# Fitting a minibinder to a polyketide cyclase/dehydrase

How can a binder cover exposed aromatic side chains while accommodating the charges around them? This site on a Catenuloplanes polyketide cyclase/dehydrase poses that problem: a helical stretch mixes aromatic rings with arginines, and nearby loops add leucines and polar groups.

Target sequence: MSHYDVRARSAAGVATVFGLVTDVSSWPSWQRIDRVRPQGEEWVVGGSPTTVIRVVDVVPDRSLTYVETSGTLWHDYRSTIELTPADGGGTDIRWHATFRSRHALLSRFWPWYLRREMRGNADRLARRAESIHR

Starting minibinder, 94 residues: GIEVTVGDEKPRKVKKVPLDAIVESPLLEVIQDKEEKIEKPILKITDTDSNTGEELIIDLGEDGIRISIEDDEFIMKLSKKDMKETLEKVLKDL

A model of the two together, with the target as the first chain:
Amino acid sequence: MSHYDVRARSAAGVATVFGLVTDVSSWPSWQRIDRVRPQGEEWVVGGSPTTVIRVVDVVPDRSLTYVETSGTLWHDYRSTIELTPADGGGTDIRWHATFRSRHALLSRFWPWYLRREMRGNADRLARRAESIHR
Amino acid sequence: GIEVTVGDEKPRKVKKVPLDAIVESPLLEVIQDKEEKIEKPILKITDTDSNTGEELIIDLGEDGIRISIEDDEFIMKLSKKDMKETLEKVLKDL
Repeated sequence: MSHYDVRARSAAGVATVFGLVTDVSSWPSWQRIDRVRPQGEEWVVGGSPTTVIRVVDVVPDRSLTYVETSGTLWHDYRSTIELTPADGGGTDIRWHATFRSRHALLSRFWPWYLRREMRGNADRLARRAESIHR
Repeated sequence: GIEVTVGDEKPRKVKKVPLDAIVESPLLEVIQDKEEKIEKPILKITDTDSNTGEELIIDLGEDGIRISIEDDEFIMKLSKKDMKETLEKVLKDL
């Protein structure tokens, strides 16, 4: 079982950050992904790789959990974005996931790569939230 | 940033590394072998994290792919036919 666990801090309040998190169609505006389109109750998330995700749990102003239902590089992929009010009125963001590499011999590569990429996306979420509220 | 070098051409910048094209293969074999089968790659991708300096280097040759991160290397062997198909897909996606 592989995992990543990354953190970022936003000056924006929890409701603002959560609004971006739950609006999956907005993810291309702050994540490094090309496109997102709805597909029934799922979302096709473009980029390299392209995947399909489903939101499986939402706790208002606290967390969103999603899984991959289709993808070529990983399986059993489950990810959670957690938000905690920070001292001074901002938001602490924790973005973590568990997954398995489809190629077991790459099991050390994928955690390294995803940690790097997802830390960037967590930072972008924090900055994007700041840009839409003062 | 991400740079791609094709043969002896000048490096050029690209927006992403097409990892699915590189590691998606039904005949892919990953080897932790230091026998260095990819001395002169046909295509080289270098992706440097601007915040940490962490480097991802991918070398695509005639019969294999080398992925290098820090102190680790992952060498994948492919037939010449499969490698040619992989190179074409990667170039299309760049």

All structures and binding outcomes here are computed, not measured, and reflect how a predictive model rates each variant's interface.

Initially, binder Leu19, Val23, Leu56 and Phe74 cover a hydrophobic patch formed by target Leu106, Phe109, Trp110, Trp112 and Tyr113, while acidic binder residues meet the target's arginines. Each step changes the reference, meaning the best binder so far.

## Step 1: Glu73→Ala

Does Glu73→Ala make this a weaker binder?

Result: Yes, it is predicted to be weaker, so the reference stays. Neither side chain, on binder strand 6, holds a steady contact with the target, yet the binder docks differently. Local contacts do not explain the loss.

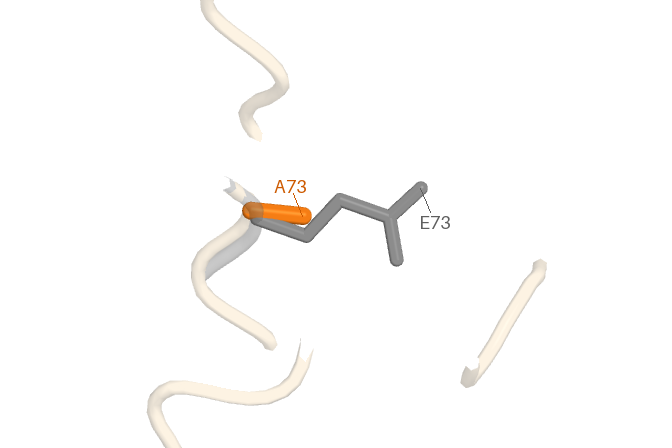
Glu73→Ala, with no target residue near enough to draw; close-ups show old side chains in gray, new ones in orange and target residues in blue. Only one of the repeated predictions is pictured each time, with dashes for its possible hydrogen bonds; some don't hold up in repeat predictions, and the text doesn't count them.

## Step 2: Lys16→Glu/Val30→Lys/Asp47→Phe

Is this variant affinity-enhancing, affinity-reducing or neutral?

Result: Strongly affinity-reducing in the model, and it is dropped. On binder strand 3, Asp47's salt bridge and backbone hydrogen bond with target Arg116 give way to phenylalanine packing against Trp112 and Tyr113. Binder position 30 loses target Leu105, loop position 16 remains peripheral, and the pose shifts. The lost charge pair may matter, but no change is isolated.

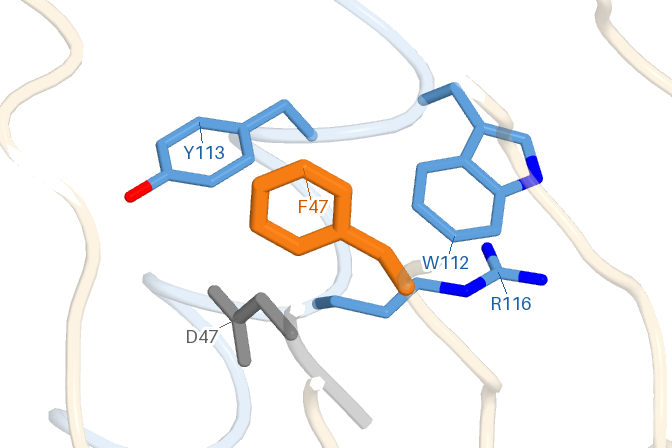
Asp47→Phe with target Trp112, Tyr113 and Arg116.

## Step 3: Gln32→Arg/Thr52→Gln/Phe74→Tyr

How would binding shift with these changes?

Result: It is predicted to weaken greatly, and the reference stands. Binder Phe74, on strand 6, originally rests against target Leu106, Arg108 and Phe109, while the changed loop residues only graze the target. The variant cannot be placed reliably, leaving the cause open.

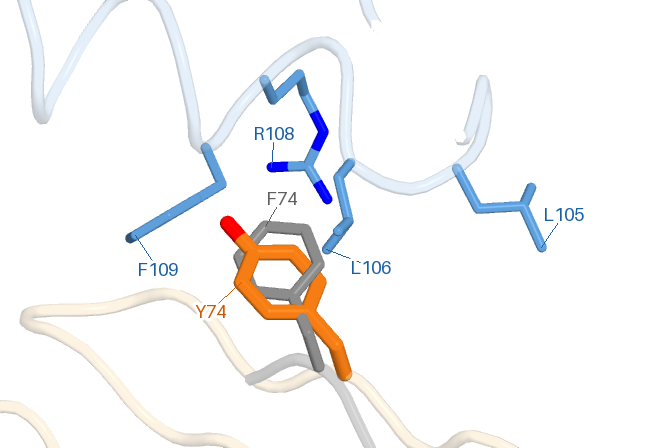
Phe74→Tyr overlaid on the reference pose, near target Leu106, Arg108 and Phe109.

## Step 4: Asp72→Trp

Would Asp72→Trp be preferred over the reference?

Result: No; predicted binding is about equal, so the reference stays. Binder strand 6 gives up a salt bridge with target Arg108, and in a different pose the tryptophan lies against target Pro49 and Leu73. Nonpolar packing may offset the lost charge pair.

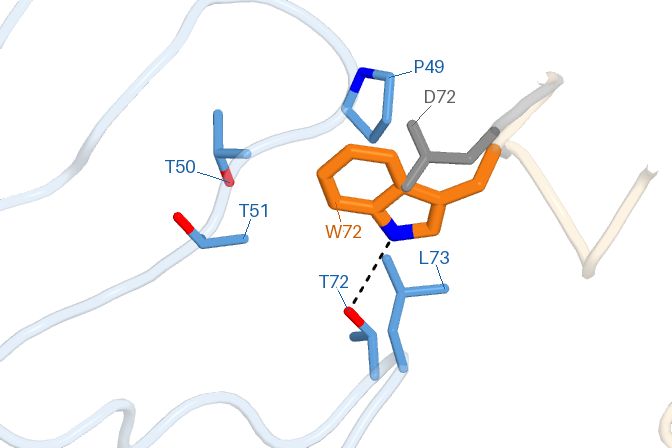
Asp72→Trp with target Pro49, Thr72 and Leu73.

## Step 5: Asn51→His/Leu56→Tyr/Ile69→Val

Do these changes leave binding intact?

Result: Yes, and predicted binding improves, making this the reference. On binder strand 4, Tyr56 keeps leucine's contacts with target Phe109, Trp112 and Tyr113 and also reaches Arg116. Its ring plausibly suits both aromatic neighbours and arginine's flat charged group.

The smaller binder Val69 keeps target Trp112 but loses Phe109. Binder position 51 no longer grazes target Arg119, and binder Lys16 settles against target Ser48. This step alone cannot divide the credit.

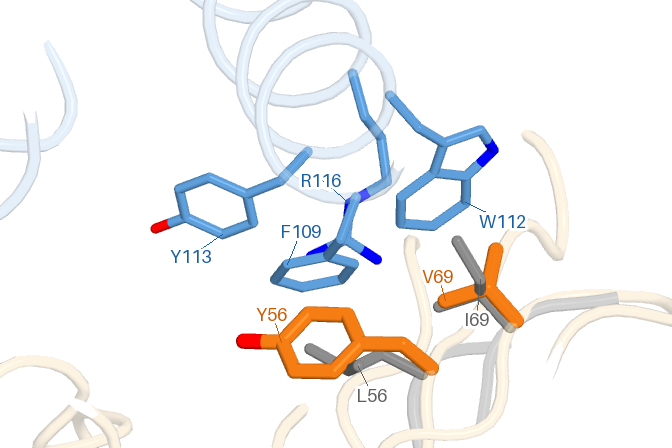
Leu56→Tyr/Ile69→Val with target Phe109, Trp112, Tyr113 and Arg116.

## Step 6: Thr52→Gln

Does Thr52→Gln weaken the binder?

Result: Yes, sharply in the prediction, and threonine stays. Binder Thr52 only brushes target Arg119, and the variant has no dependable pose, so contacts offer little explanation. Threonine may help shape its loop, and this change could also have contributed in step 3.

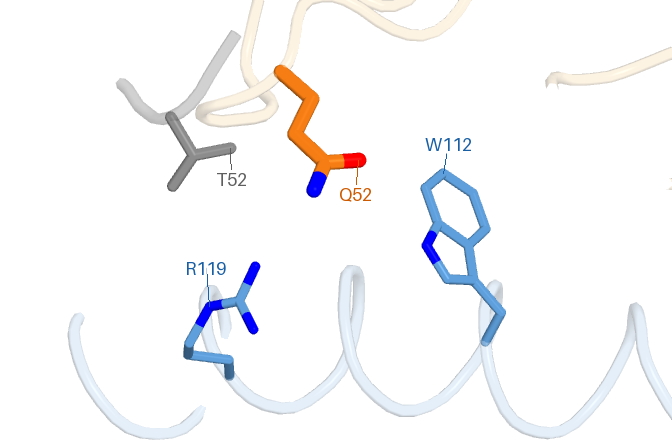
Thr52→Gln overlaid on the reference pose, near target Trp112 and Arg119.

## Step 7: Phe74→Val

Does Phe74→Val class as affinity-enhancing, affinity-reducing or neutral?

Result: Strongly affinity-reducing, as computed, so Phe74 remains. Its ring covers target Leu106, Arg108 and Phe109, whereas valine meets target Pro49, Trp110 and Tyr113 in a different docking arrangement. Valine is probably too small to anchor the original one.

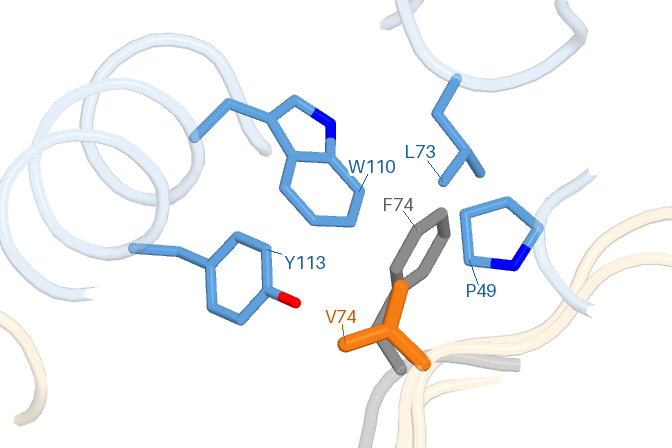
Phe74→Val with target Pro49, Leu73, Trp110 and Tyr113.

## Step 8: Val23→Tyr/Tyr56→Gln/Val69→Phe

How would binding respond to this combination?

Result: It is expected to weaken greatly, and the reference holds. The binder docks differently: its position 23 moves from target His103, Leu106 and Trp110 to Arg108, Phe109 and Trp112. Binder Gln56 leaves the aromatic patch for target His103 and Leu105, and binder position 69 trades target Trp112 for Leu73, Leu106 and Trp110. Enlarging both valines while removing a central ring may spoil the fit.

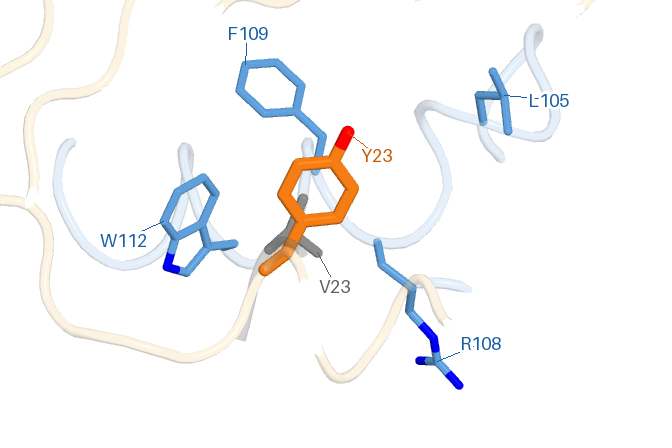
Val23→Tyr with target Leu105, Arg108, Phe109 and Trp112.

## Step 9: Ile2→Trp/Leu28→His/Glu29→Asn

Would this variant be preferred for engaging the target?

Result: No, the reference is predicted to bind far better and is kept. There, binder Leu28 on strand 2 rests against target His103, while binder Ile2 and Glu29 make only glancing contact. Without a trustworthy variant pose, the loss cannot be traced.

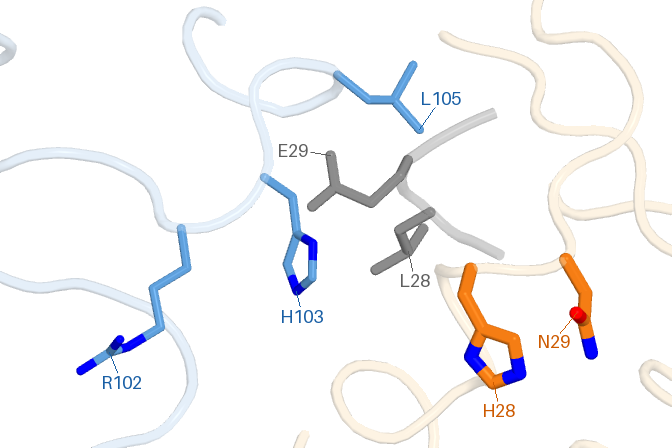
Leu28→His/Glu29→Asn overlaid on the reference pose, near target Arg102, His103 and Leu105.

## Step 10: Val17→Tyr/Val23→Asn/Glu55→Ile

Is binding preserved through these changes?

Result: No, modelled binding is badly impaired, and they are discarded. Binder Val17 and Glu55 are peripheral, but Val23 on helix 1 nestles against target Leu106 and Trp110 and makes a backbone hydrogen bond to His103. Polar asparagine may suit that greasy surface poorly, though the change is not isolated and no reliable pose emerges.

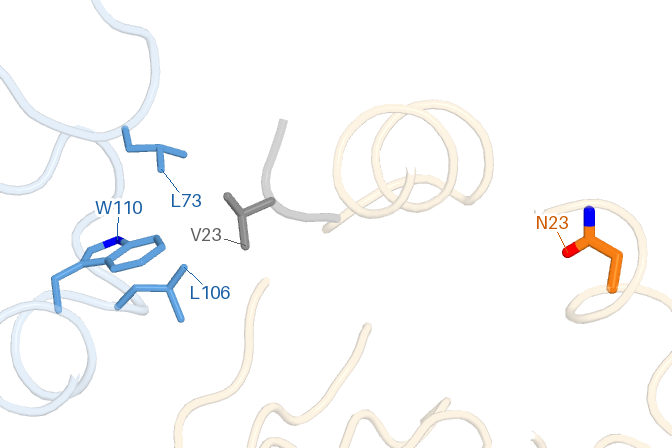
Val23→Asn overlaid on the reference pose, near target Leu73, Leu106 and Trp110.

## Step 11: Ile2→Leu

Does Ile2→Leu give a weaker binder?

Result: Yes, far weaker by prediction, so isoleucine stays. On binder strand 1, it only skims target Arg32, and leucine makes no lasting contact. The pose shifts, however: binder Lys16 leaves target Ser48, and target Arg116 loses its backbone hydrogen bond with binder Asp47 and packing with Asp49. The effect may travel through the binder's own fold.

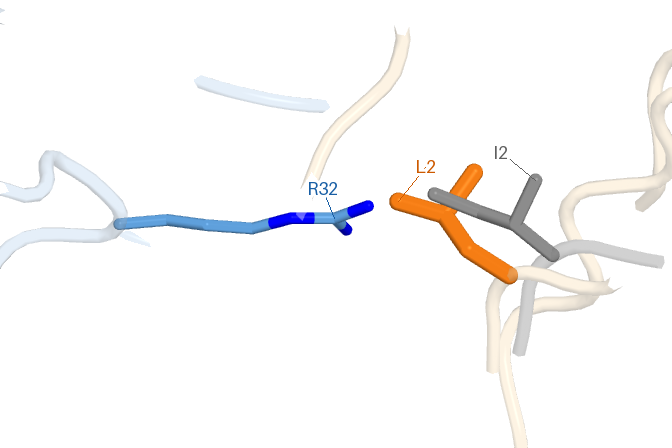
Ile2→Leu with target Arg32.

## Step 12: Leu19→Arg/Glu55→Phe/Glu70→Lys

Is this combination affinity-enhancing, affinity-reducing or neutral?

Result: Strongly affinity-reducing by prediction, and it is set aside. Binder Leu19 on helix 1 lies against target Trp110 and Tyr113, while both glutamates are marginal. Added positive charge may be unwelcome near this arginine-rich site, but no credible pose is available to check that.

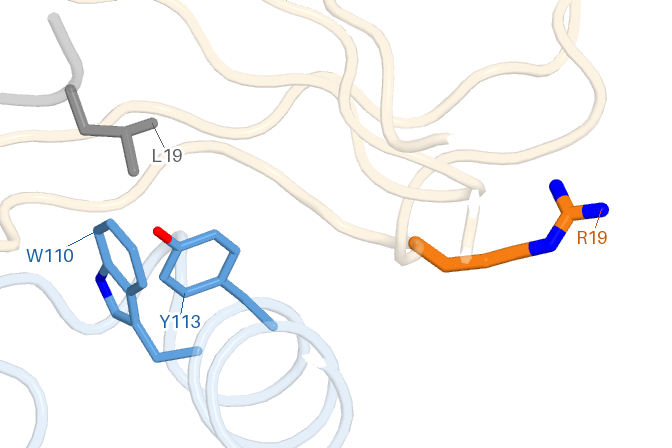
Leu19→Arg overlaid on the reference pose, near target Trp110 and Tyr113.

## Step 13: Tyr56→Trp

How would binding shift with Tyr56→Trp?

Result: The model has it weakening greatly, so tyrosine stays. Tryptophan retains target Trp112, Tyr113 and Arg116 but loses Phe109. As the pose shifts, binder Asp47 loses its bonds to target Arg116, and new contacts, including a salt bridge from binder Asp49 to target Arg124, apparently fail to compensate. The larger ring may be too bulky.

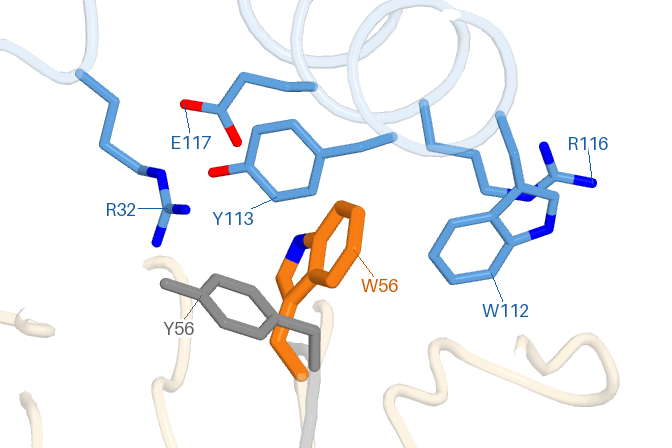
Tyr56→Trp with target Trp112, Tyr113 and Arg116.

## Step 14: Lys16→Arg

Would Lys16→Arg be preferred over the reference?

Result: Yes, it is predicted to bind better and becomes the reference. In this binder loop, lysine rests against target Ser48. Arginine instead forms a salt bridge with target Asp34 and a hydrogen bond to the backbone of target Arg32. Its broad guanidinium group can serve both partners, which seems to outweigh the like charge of Arg32.

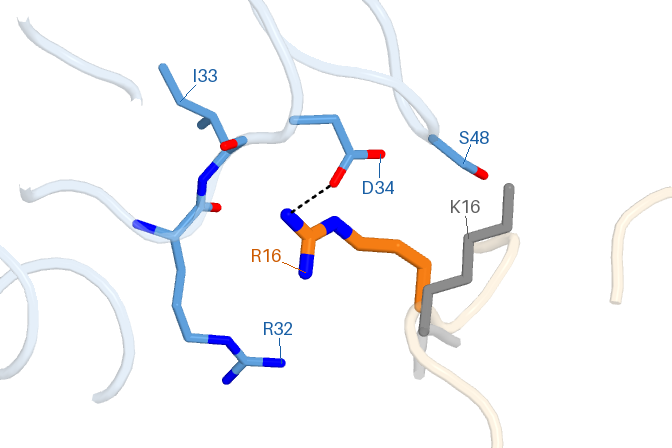
Lys16→Arg with target Arg32, Ile33, Asp34 and Ser48.

## Step 15: Tyr56→Leu

Does Tyr56→Leu leave binding intact?

Result: No, predicted binding falls steeply, and tyrosine is retained. Its ring spans target Phe109, Trp112, Tyr113 and Arg116, whereas the leucine variant cannot be placed with confidence. The starting binder does dock with Leu56, so tyrosine may matter more once binder position 69 no longer reaches target Phe109.

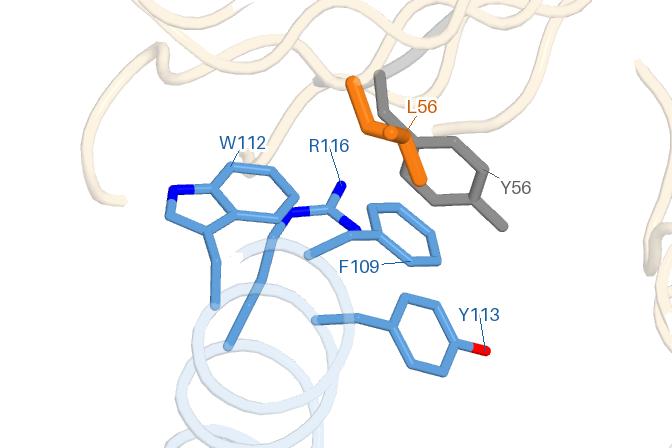
Tyr56→Leu with target Phe109, Trp112, Tyr113 and Arg116.

## Step 16: Asp20→Ala/Glu24→Val/Phe74→Ala

Do these changes make the binder weaker?

Result: Yes, much weaker in the model, and the reference stays. On binder helix 1, position 20 keeps target Pro49 while position 24 loses target Thr72. Binder Ala74 merely brushes target Leu105 and Leu106. Losing the ring's packing is a plausible cause, consistent with step 7, though not isolated here.

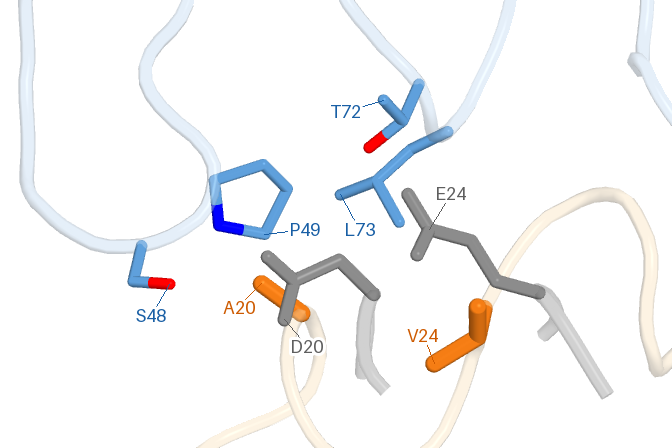
Asp20→Ala/Glu24→Val with target Ser48, Pro49, Thr72 and Leu73.

## What this target wants

The best design is the step 14 variant, carrying Lys16→Arg/Asn51→His/Leu56→Tyr/Ile69→Val. It is predicted to bind far better than the start, with a confidently modelled interface.

Final sequence: GIEVTVGDEKPRKVKRVPLDAIVESPLLEVIQDKEEKIEKPILKITDTDSHTGEEYIIDLGEDGIRISVEDDEFIMKLSKKDMKETLEKVLKDL

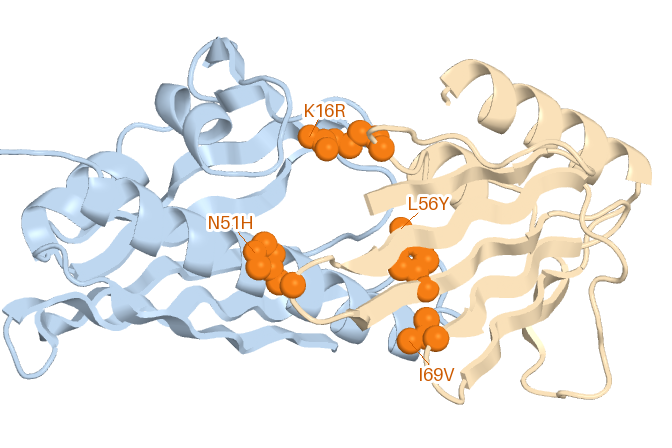
The final complex, with the target pale blue, the binder pale orange and side chains that differ from the start as orange spheres.

The predictions favor a hydrophobic centre of closely matched size. Binder Tyr56 spans the target's aromatic helix face and Arg116, while binder Phe74 covers target Leu106, Arg108 and Phe109. Aliphatic binder residues Leu19, Val23, Val30, Ile67 and Val69 complete the packing.

Around that centre, they favor complementary charges: binder Asp47 with target Arg116, binder Glu54 with target Arg115, and binder Arg16 with target Asp34. The pairing of binder Asp72 with target Arg108 appears replaceable, though in a different pose.

They disfavor shrinking binder Phe74 or replacing Tyr56 with tryptophan or leucine, and, less certainly, putting polar side chains at positions 19, 23 and 30. They also favor keeping binder Ile2, Thr52 and Glu73, where changes weaken predicted binding despite little or no direct contact.